Mutating a nanobody against a Burkholderiales cupin protein

The target was the (S)-ureidoglycine aminohydrolase cupin domain-containing protein from Burkholderiales.

Target sequence: MSIQKLESSSVAPTHTLPDWGAVGLPLGEPVCQLRGQKMVLPLNNQPEVGLWECSPGRFRRQVVSAETMHVLSGDAVFTPDGGAPVALCQGDVYFFPANTTGEWEIRSTMRKVYVLFKQD

Starting nanobody, numbered sequentially rather than by an antibody scheme: DVQLVESGGGLVQAGGSLRVSCAASGRTSSIKIMGWFRQAPGKEREFVAAIVWSGGTTYYADSVKGRFTISRDSAKNTVYLQMNSLKPEDTAVYYCAASNDSRLYLFKGPSFYDYWGQGTQVTVSS

Predicted structure:
């Protein structure tokens, strides 16, 4: 197994990232548009690592897996269900525990590197 | 791995109905969501409907709401798409898709789905 790389993750133009479509659970308009690129990993029990980019808008997050996020650019607020809003800022790393549900507000196009822990 | 096999496509007159089905086999216990996409000639593959395996929550593209119904039979690992009030613009190859991924805000994008069927043709004549 060789070392894997996400090329140009912080500087690649948006239009060069694979299209991931409109967000599935939008909360009004504008509807967030997603782009991203997964690392190619041969092992199913390895965490997923990838690049994620999201245009402005609001949507619901429902994710069973835990996720670490490193914000490369942009800004957003995540409000956990029943909790206080959390501002996500460029340069910071955030850990979202398993089964974190809530609402994203993407205020300017946000790009992150993520690690998703996909264990059953 | 997971294998998906569609069936039930065919030719139908506008205003008519058709039901397609998709049977999943293999390592199906990890499937979190199944859905249907369609692709008309010269167009990109577009989302049609999805069903979350646990609990059975359903989602639909705006263009099919009120006309199409997705359902599942958990015992048979099968999903169905009931298509009513069919229009010529519904003509497409319909693809079944499945994902082990729990990030439900991604379900409208084809990249979310790990497993795909071969597709079944639905043709709606005017």
């Amino acid at each position: 197994m060789s070392i894997q790389k996400l090329e140009s993750s912080s500087v690649a133009p948006t239009h060069t990232l694979p299209d991931w479509g409109a967000v599935g659970l939008p909360l009004g308009e504008p509807v967030c548009q997603l782009r991203g690129q997964k690392m190619v990993l041969p092992l199913n029990n390895q965490p997923e690592v990838g690049l994620w980019e999201c245009s402005p808008g609001r949507f619901r997050r429902q994710v069973v897996s835990a996720e670490t996020m490193h914000v490369l650019s942009g800004d957003a607020v995540f409000t956990p269900d029943g909790g206080a809003p959390v501002a996500l800022c460029q340069g910071d790393v955030y850990f979202f525990p398993a089964n974190t549900t809530g609402e994203w507000e993407i205020r300017s196009t946000m790009r992150k590197v993520y690690v998703l822990f996909k264990q059953d | 791995d997971v294998q998906l096999v569609e069936s039930g496509g065919g030719l139908v007159q506008a205003g008519g109905s058709l039901r397609v089905s998709c049977a999943a086999s293999g390592r199906t216990s990890s499937i979190k969501i199944m859905g249907w996409f369609r692709q008309a000639p010269g167009k990109e593959r577009e989302f049609v409907a999805a069903i979350v395996w646990s609990g059975g929550t359903t989602y639909y593209a705006d263009s099919v709401k009120g006309r199409f119904t997705i359902s599942r039979d958990s015992a048979k690992n099968t999903v169905y798409l009931q298509m009513n009030s069919l229009k010529p613009e519904d003509t497409a190859v319909y693809y079944c898709a499945a994902s082990n991924d729990s990030r439900l805000y991604l379900f409208k994008g084809p990249s979310f789905y790990d497993y795909w069927g071969q597709g079944t043709q639905v043709t709606v004549s005017s």

All structures and effects on binding described here were computed by a prediction model, not measured at the bench.

Round 1 introduced p.Phe107Ile into the binder's CDR3 loop, and the variant scored below the starting design. Phe107 had rested against target Gly24 and Leu25, whereas the isoleucine variant could not be placed reliably on the target. A flat ring may cover this target loop better than a branched side chain does. The starting design remained the running best.

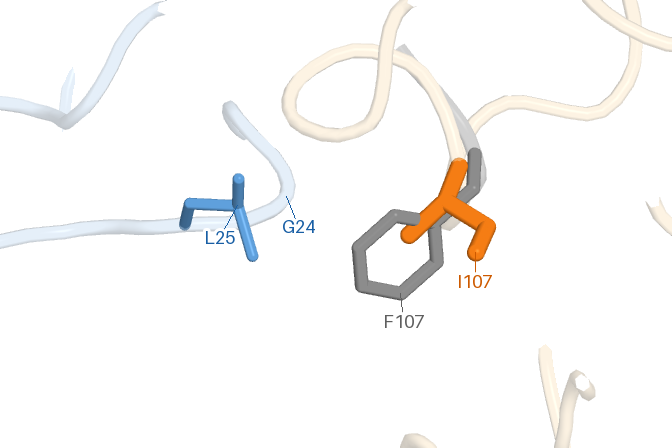
The mutation p.Phe107Ile is overlaid on the earlier pose, with the old side chain in gray, the new one in orange, and target Gly24 and Leu25 in blue. These views use one predicted model apiece and draw its polar contacts as dashes; some don't hold up in repeat predictions, and the text doesn't count them.

Round 2 tried p.Leu106Gly + p.Phe107Leu + p.Lys108Ser in CDR3, and predicted affinity decreased sharply. Binder Leu106 had grazed target Trp20 and Leu34, Phe107 had covered Gly24 and Leu25, and Lys108 had leaned on Gly24. No dependable binding arrangement emerged. Shrinking three consecutive side chains probably removed packing and loosened the loop, though their separate effects are unknown.

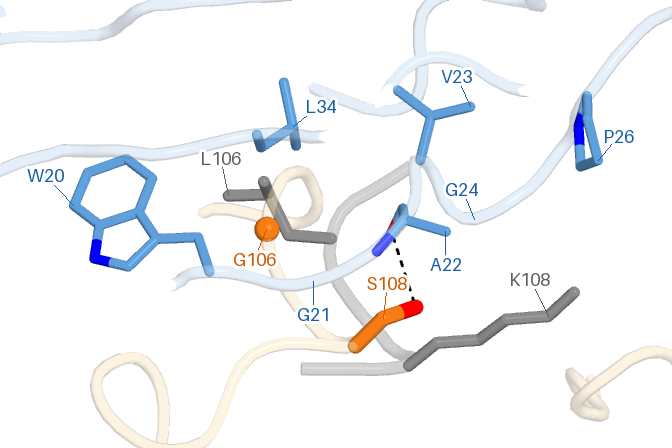
The mutations p.Leu106Gly + p.Lys108Ser are shown with target residues including Trp20, Gly24 and Leu34.

In round 3, p.Leu106Pro was strongly disfavored by the calculation. The binder's leucine had made only glancing contact with target Trp20 and Leu34, yet its replacement left the whole pose uncertain. Proline restricts the backbone and lacks an amide hydrogen, so a change in CDR3 shape is a likelier cause than those lost contacts.

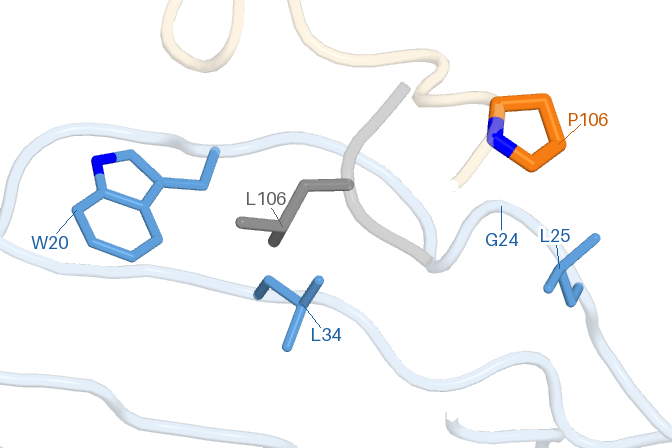
The mutation p.Leu106Pro is overlaid on the earlier pose near target Trp20, Gly24, Leu25 and Leu34.

Round 4 combined p.Arg103Asn + p.Tyr105Phe + p.Lys108Asp in CDR3 and was predicted to weaken binding greatly. Binder Arg103 had formed a salt bridge with target Glu48 and packed against Val63, Tyr114 and Leu116. Binder Tyr105 had sat among target Val23, Leu34, Phe59, Arg61 and Val63, hydrogen bonding to Trp52 and, backbone to backbone, to Gly24. The variant, which had no credible pose, lacked both the arginine's charge and the tyrosine's hydroxyl and reversed the charge at position 108. Any of these could have contributed.

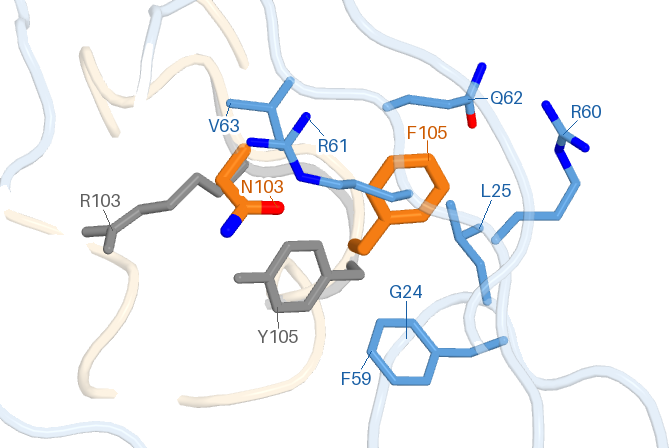
The mutations p.Arg103Asn + p.Tyr105Phe are overlaid on the earlier pose with target Gly24, Leu25 and Phe59 through Val63.

Round 5 made p.Arg103Asp alone, which scored far below the running best. The model could no longer settle on a complex. Aspartate would bring a negative charge toward target Glu48, the arginine's former partner, and is probably too short to pack against Val63, Tyr114 and Leu116. Removing a positive charge from beside target Lys38 evidently did not compensate.

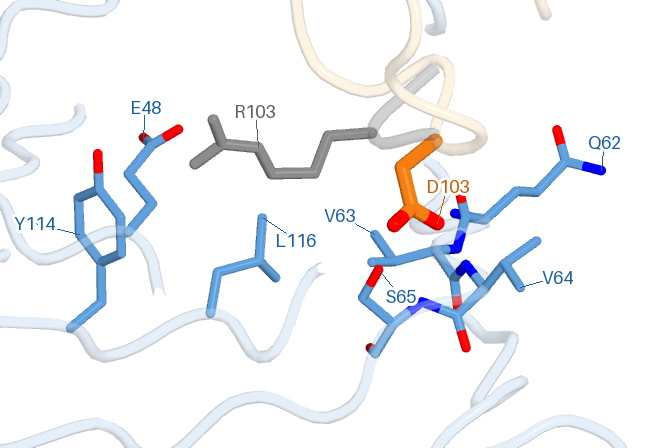
The mutation p.Arg103Asp is overlaid on the earlier pose near target Glu48, Val63, Tyr114 and Leu116.

With the CDR3 mutation p.Gly109His in round 6, predicted affinity decreased steeply. The binder's glycine had only brushed target Trp20, and the histidine variant found no clear placement. A rigid ring may be hard to accommodate here, but the contacts did not establish a cause.

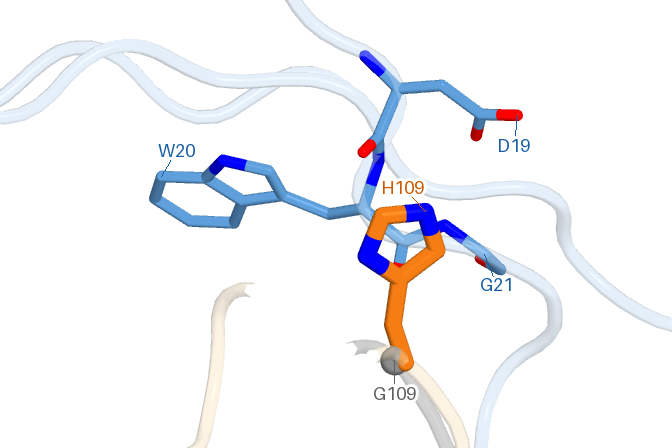
The mutation p.Gly109His is overlaid on the earlier pose beside target Asp19, Trp20 and Gly21.

Round 7 introduced p.Ser111Val in CDR3 and was predicted to strengthen binding. Both side chains lay against target Trp20, but valine's nonpolar surface plausibly suited the indole ring better. Elsewhere, binder Tyr59 gained a hydrogen bond to target Gln62, binder Leu104 gained packing on that same residue, and binder Ser102 formed a backbone hydrogen bond with target Val64. This variant became the running best.

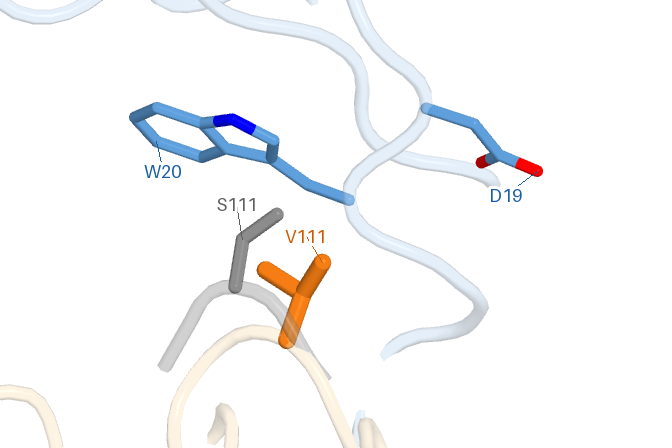
The mutation p.Ser111Val is shown beside target Asp19 and Trp20.

Round 8 tested p.Arg103Thr, and the calculation heavily disfavored it. The binder's arginine had paired with target Glu48, hydrogen bonded to Tyr114 and packed against Val63 and Leu116. With threonine, the pose was unresolved. Since this replacement was neutral, the loss suggested that arginine's reach and positive charge mattered, beyond any repulsion caused by aspartate.

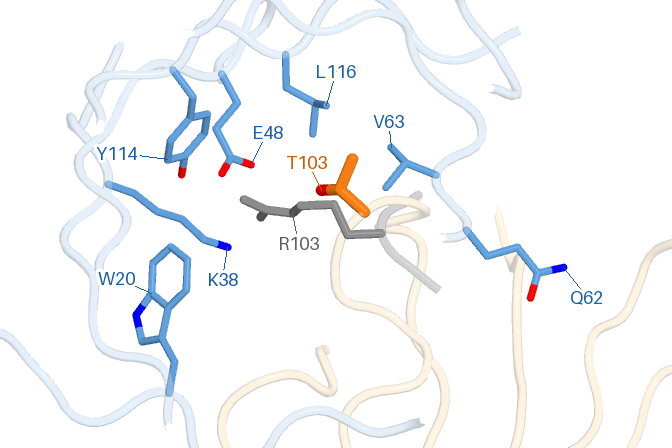
The mutation p.Arg103Thr is overlaid on the earlier pose near target Lys38, Glu48, Val63, Tyr114 and Leu116.

In round 9, p.Tyr59His + p.Tyr105Phe scored far below the running best. Binder Tyr59, in CDR2, had touched target Leu25 and hydrogen bonded to Gln62, while Tyr105 had hydrogen bonded to target Trp52. No trustworthy pose remained. Phenylalanine keeps the ring but lacks the hydroxyl, so losing the Trp52 bond may have hurt, although the histidine could equally have been responsible.

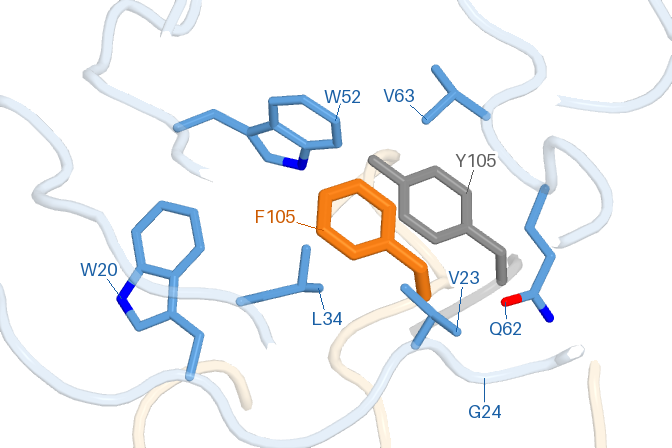
The mutation p.Tyr105Phe is shown with target residues including Leu34, Trp52 and Val63.

Round 10 made p.Ser102Thr in CDR3 and left predicted affinity essentially unchanged. Like serine, threonine packed against target Val64 and hydrogen bonded to Ser65, but it traded the backbone bond with Val64 for a bond to the Ser65 backbone. Binder Tyr105 gained packing on target Trp52, while target Gln62 lost its Tyr59 bond and its Leu104 packing. These exchanges apparently balanced, and the running best kept serine.

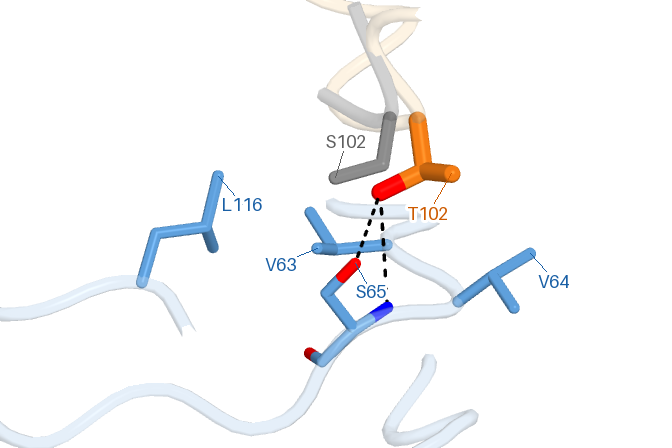
The mutation p.Ser102Thr is shown with target Val63, Val64, Ser65 and Leu116.

Round 11 paired p.Arg103Trp + p.Leu104Tyr and was predicted to weaken binding severely. Binder Leu104 had lain against target Gln62 and Val64, with a backbone hydrogen bond to Gln62, next to the Arg103 salt bridge with target Glu48. The variant could not be positioned with confidence. Two bulky rings may have crowded the site, and tryptophan could not replace the charge.

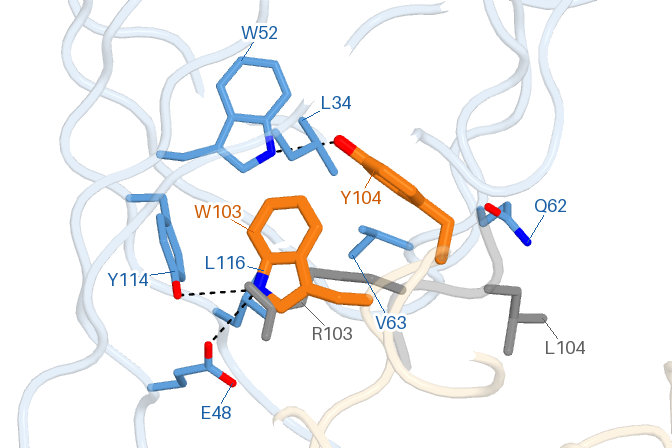
The mutations p.Arg103Trp + p.Leu104Tyr are shown with target residues including Glu48, Gln62, Val63 and Tyr114.

The mutation in round 12, p.Leu106Arg, was strongly disfavored by the calculation. The binder's leucine had just skimmed target Leu34, yet arginine, like proline, left no convincing complex. One reading is that a nonpolar leucine here supports the loop shape that presents its neighbors to the target.

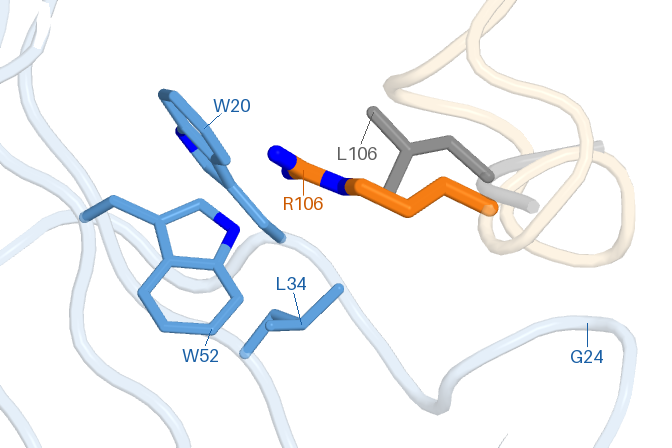
The mutation p.Leu106Arg is overlaid on the earlier pose near target Trp20, Gly24, Leu34 and Trp52.

Round 13 brought p.Lys32Asn to CDR1, and predicted affinity increased. The lysine had made marginal contact with target Asp120, and the asparagine made equally marginal contact with Val64. Binder Phe112 also stopped packing against target Trp20. These contacts did not explain the gain, but the mutation joined p.Ser111Val in the running best.

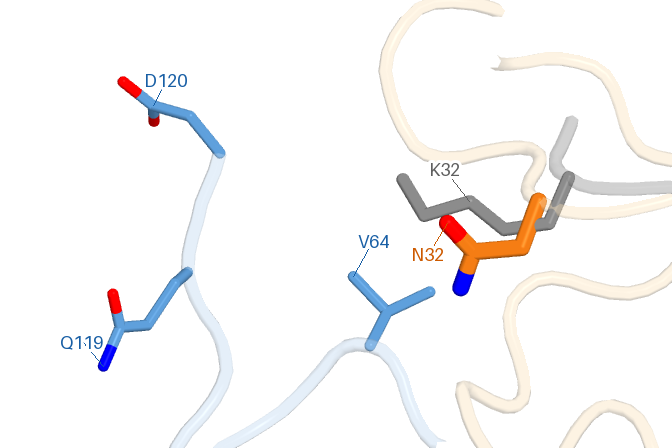
The mutation p.Lys32Asn is shown with target Val64, Gln119 and Asp120.

In round 14, p.Val52Ile + p.Ser99Met + p.Pro110Leu scored above the running best. None of the original residues had made a consistent target contact. Afterward, binder Ile52 in CDR2 just reached target Gln62, while Met99 and Leu110 in CDR3 still had no steady partner. Binder Phe112 regained its packing on target Trp20. An indirect effect on loop shape is possible, but no single mutation could be credited. All three were carried forward.

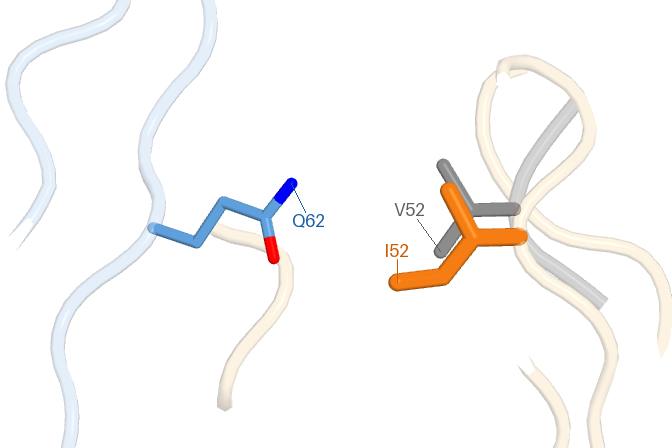
The mutation p.Val52Ile is shown beside target Gln62.

Round 15 tried p.Tyr59Glu + p.Arg103Tyr, and predicted affinity decreased by a wide margin. The binder adopted a different pose, in which position 59 no longer rested on target Leu25. Binder Tyr103 packed against a broad patch that included target Trp20, Trp52 and Tyr114, and hydrogen bonded to Arg61, Glu67 and Lys112. Its link to target Glu48, however, was a backbone hydrogen bond instead of a salt bridge. Extensive contacts at one residue did not make a better design overall.

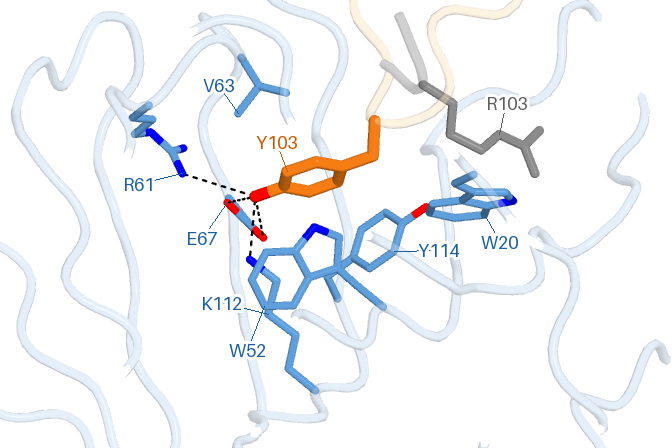
The mutation p.Arg103Tyr is shown with the old binder overlaid on the new pose, near target Trp20, Trp52, Arg61, Glu67 and Lys112.

Round 16 combined p.Phe107Thr + p.Lys108Leu, which the calculation disfavored by a large amount. Both original binder residues had lain against target Gly24, with Phe107 also covering Leu25, and the variant had no well-defined pose. As in round 1, exchanging the ring for a branched side chain may have been costly, although the lysine's share was not isolated.

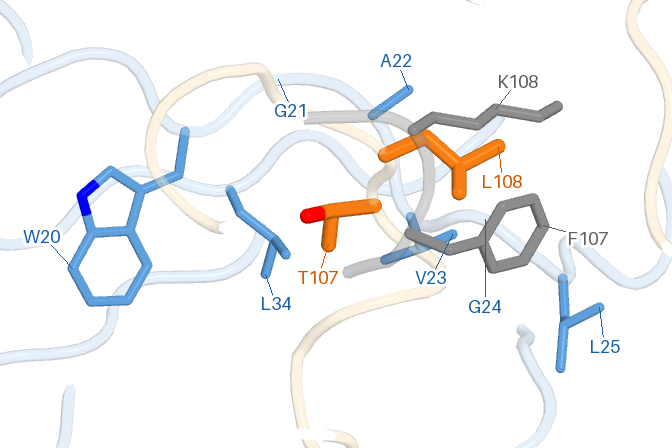
The mutations p.Phe107Thr + p.Lys108Leu are overlaid on the earlier pose beside target Trp20 through Leu25.

In round 17, p.Gly109Gln + p.Val111Ser was predicted to strengthen binding. Where the glycine had lacked a steady contact, binder Gln109 packed against target Trp20 and Gly21 and hydrogen bonded to the Ala22 backbone. Binder Val111 had by then only grazed Trp20, and the restored serine made no lasting contact. A salt bridge between binder Asp101 and target Lys38 also disappeared. Glutamine's flexible arm may fit where histidine's ring had not, but the surrounding sequence had changed since round 6, and this mutation was not tested alone. The pair entered the running best.

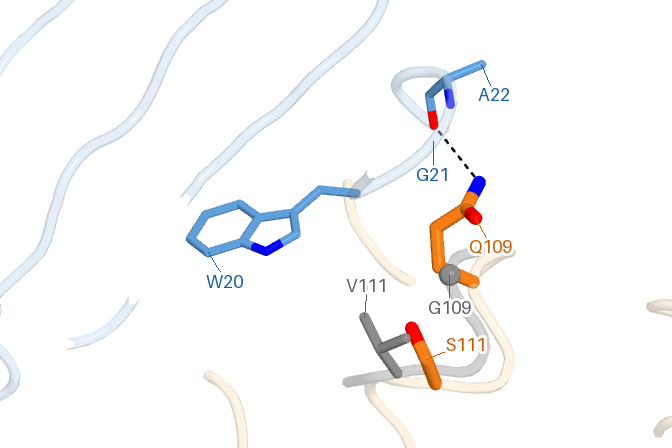
The mutations p.Gly109Gln + p.Val111Ser are shown with target Trp20, Gly21 and Ala22.

Round 18 made p.Asn100Gln in CDR3 and scored about level with the running best. Neither amide side chain engaged the target consistently. The salt bridge from binder Asp101 to target Lys38 returned without evident benefit, suggesting that it contributed little. Asn100 was retained.

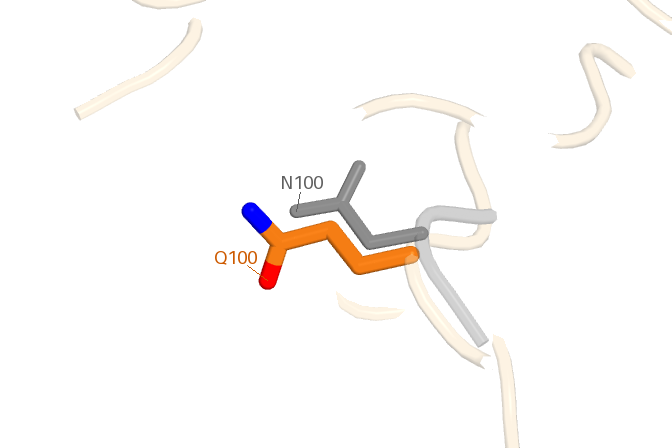
The mutation p.Asn100Gln is shown with no target residue near enough to draw.

The best design overall came from round 17 and scored far above the start, with a confidently predicted interface. It carried p.Lys32Asn + p.Val52Ile + p.Ser99Met + p.Gly109Gln + p.Pro110Leu, position 111 having returned to serine.

Final sequence: DVQLVESGGGLVQAGGSLRVSCAASGRTSSINIMGWFRQAPGKEREFVAAIIWSGGTTYYADSVKGRFTISRDSAKNTVYLQMNSLKPEDTAVYYCAAMNDSRLYLFKQLSFYDYWGQGTQVTVSS

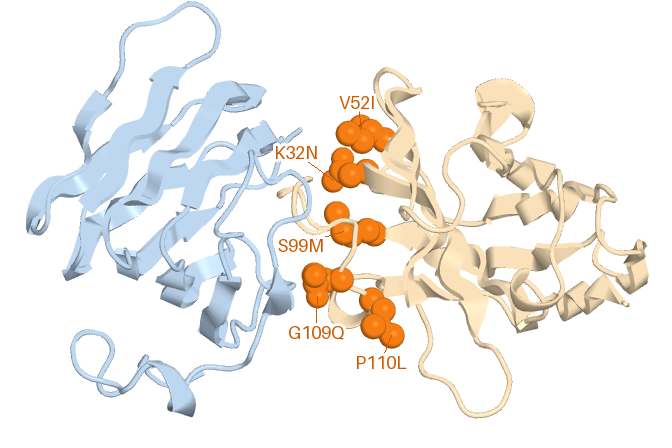
The whole final complex is shown with the target in pale blue, the binder in pale orange, and the side chains that differ from the start as orange spheres.

Against this target, the predictions favored preserving the center of the binder's CDR3. Position 103 called for arginine, long enough to pack against target Val63 and Leu116 while bonding to Glu48 and Tyr114. Position 102 accepted either small hydroxyl side chain beside target Val64 and Ser65, and Leu104 paired its backbone with target Gln62. Tyr105 supplied a ring for the target patch of Leu34, Phe59, Arg61 and Val63, plus a hydrogen bond to Trp52. Leucine was preferred at 106 despite its sparse contacts, as was phenylalanine at 107 over target Gly24 and Leu25. Binder Tyr59, Leu104, Tyr105 and Lys108 also appeared worth keeping, though each was changed only in combination.

The predicted gains came around that core, some through mutations with little direct contact. The best design met target Trp20 with Phe112 and Gln109, whose flexible amide also reached the Ala22 backbone. The predictions argued against short, acidic or aromatic replacements for binder Arg103, proline or arginine at 106, histidine at 109 in the starting sequence, and loss of the ring at 107.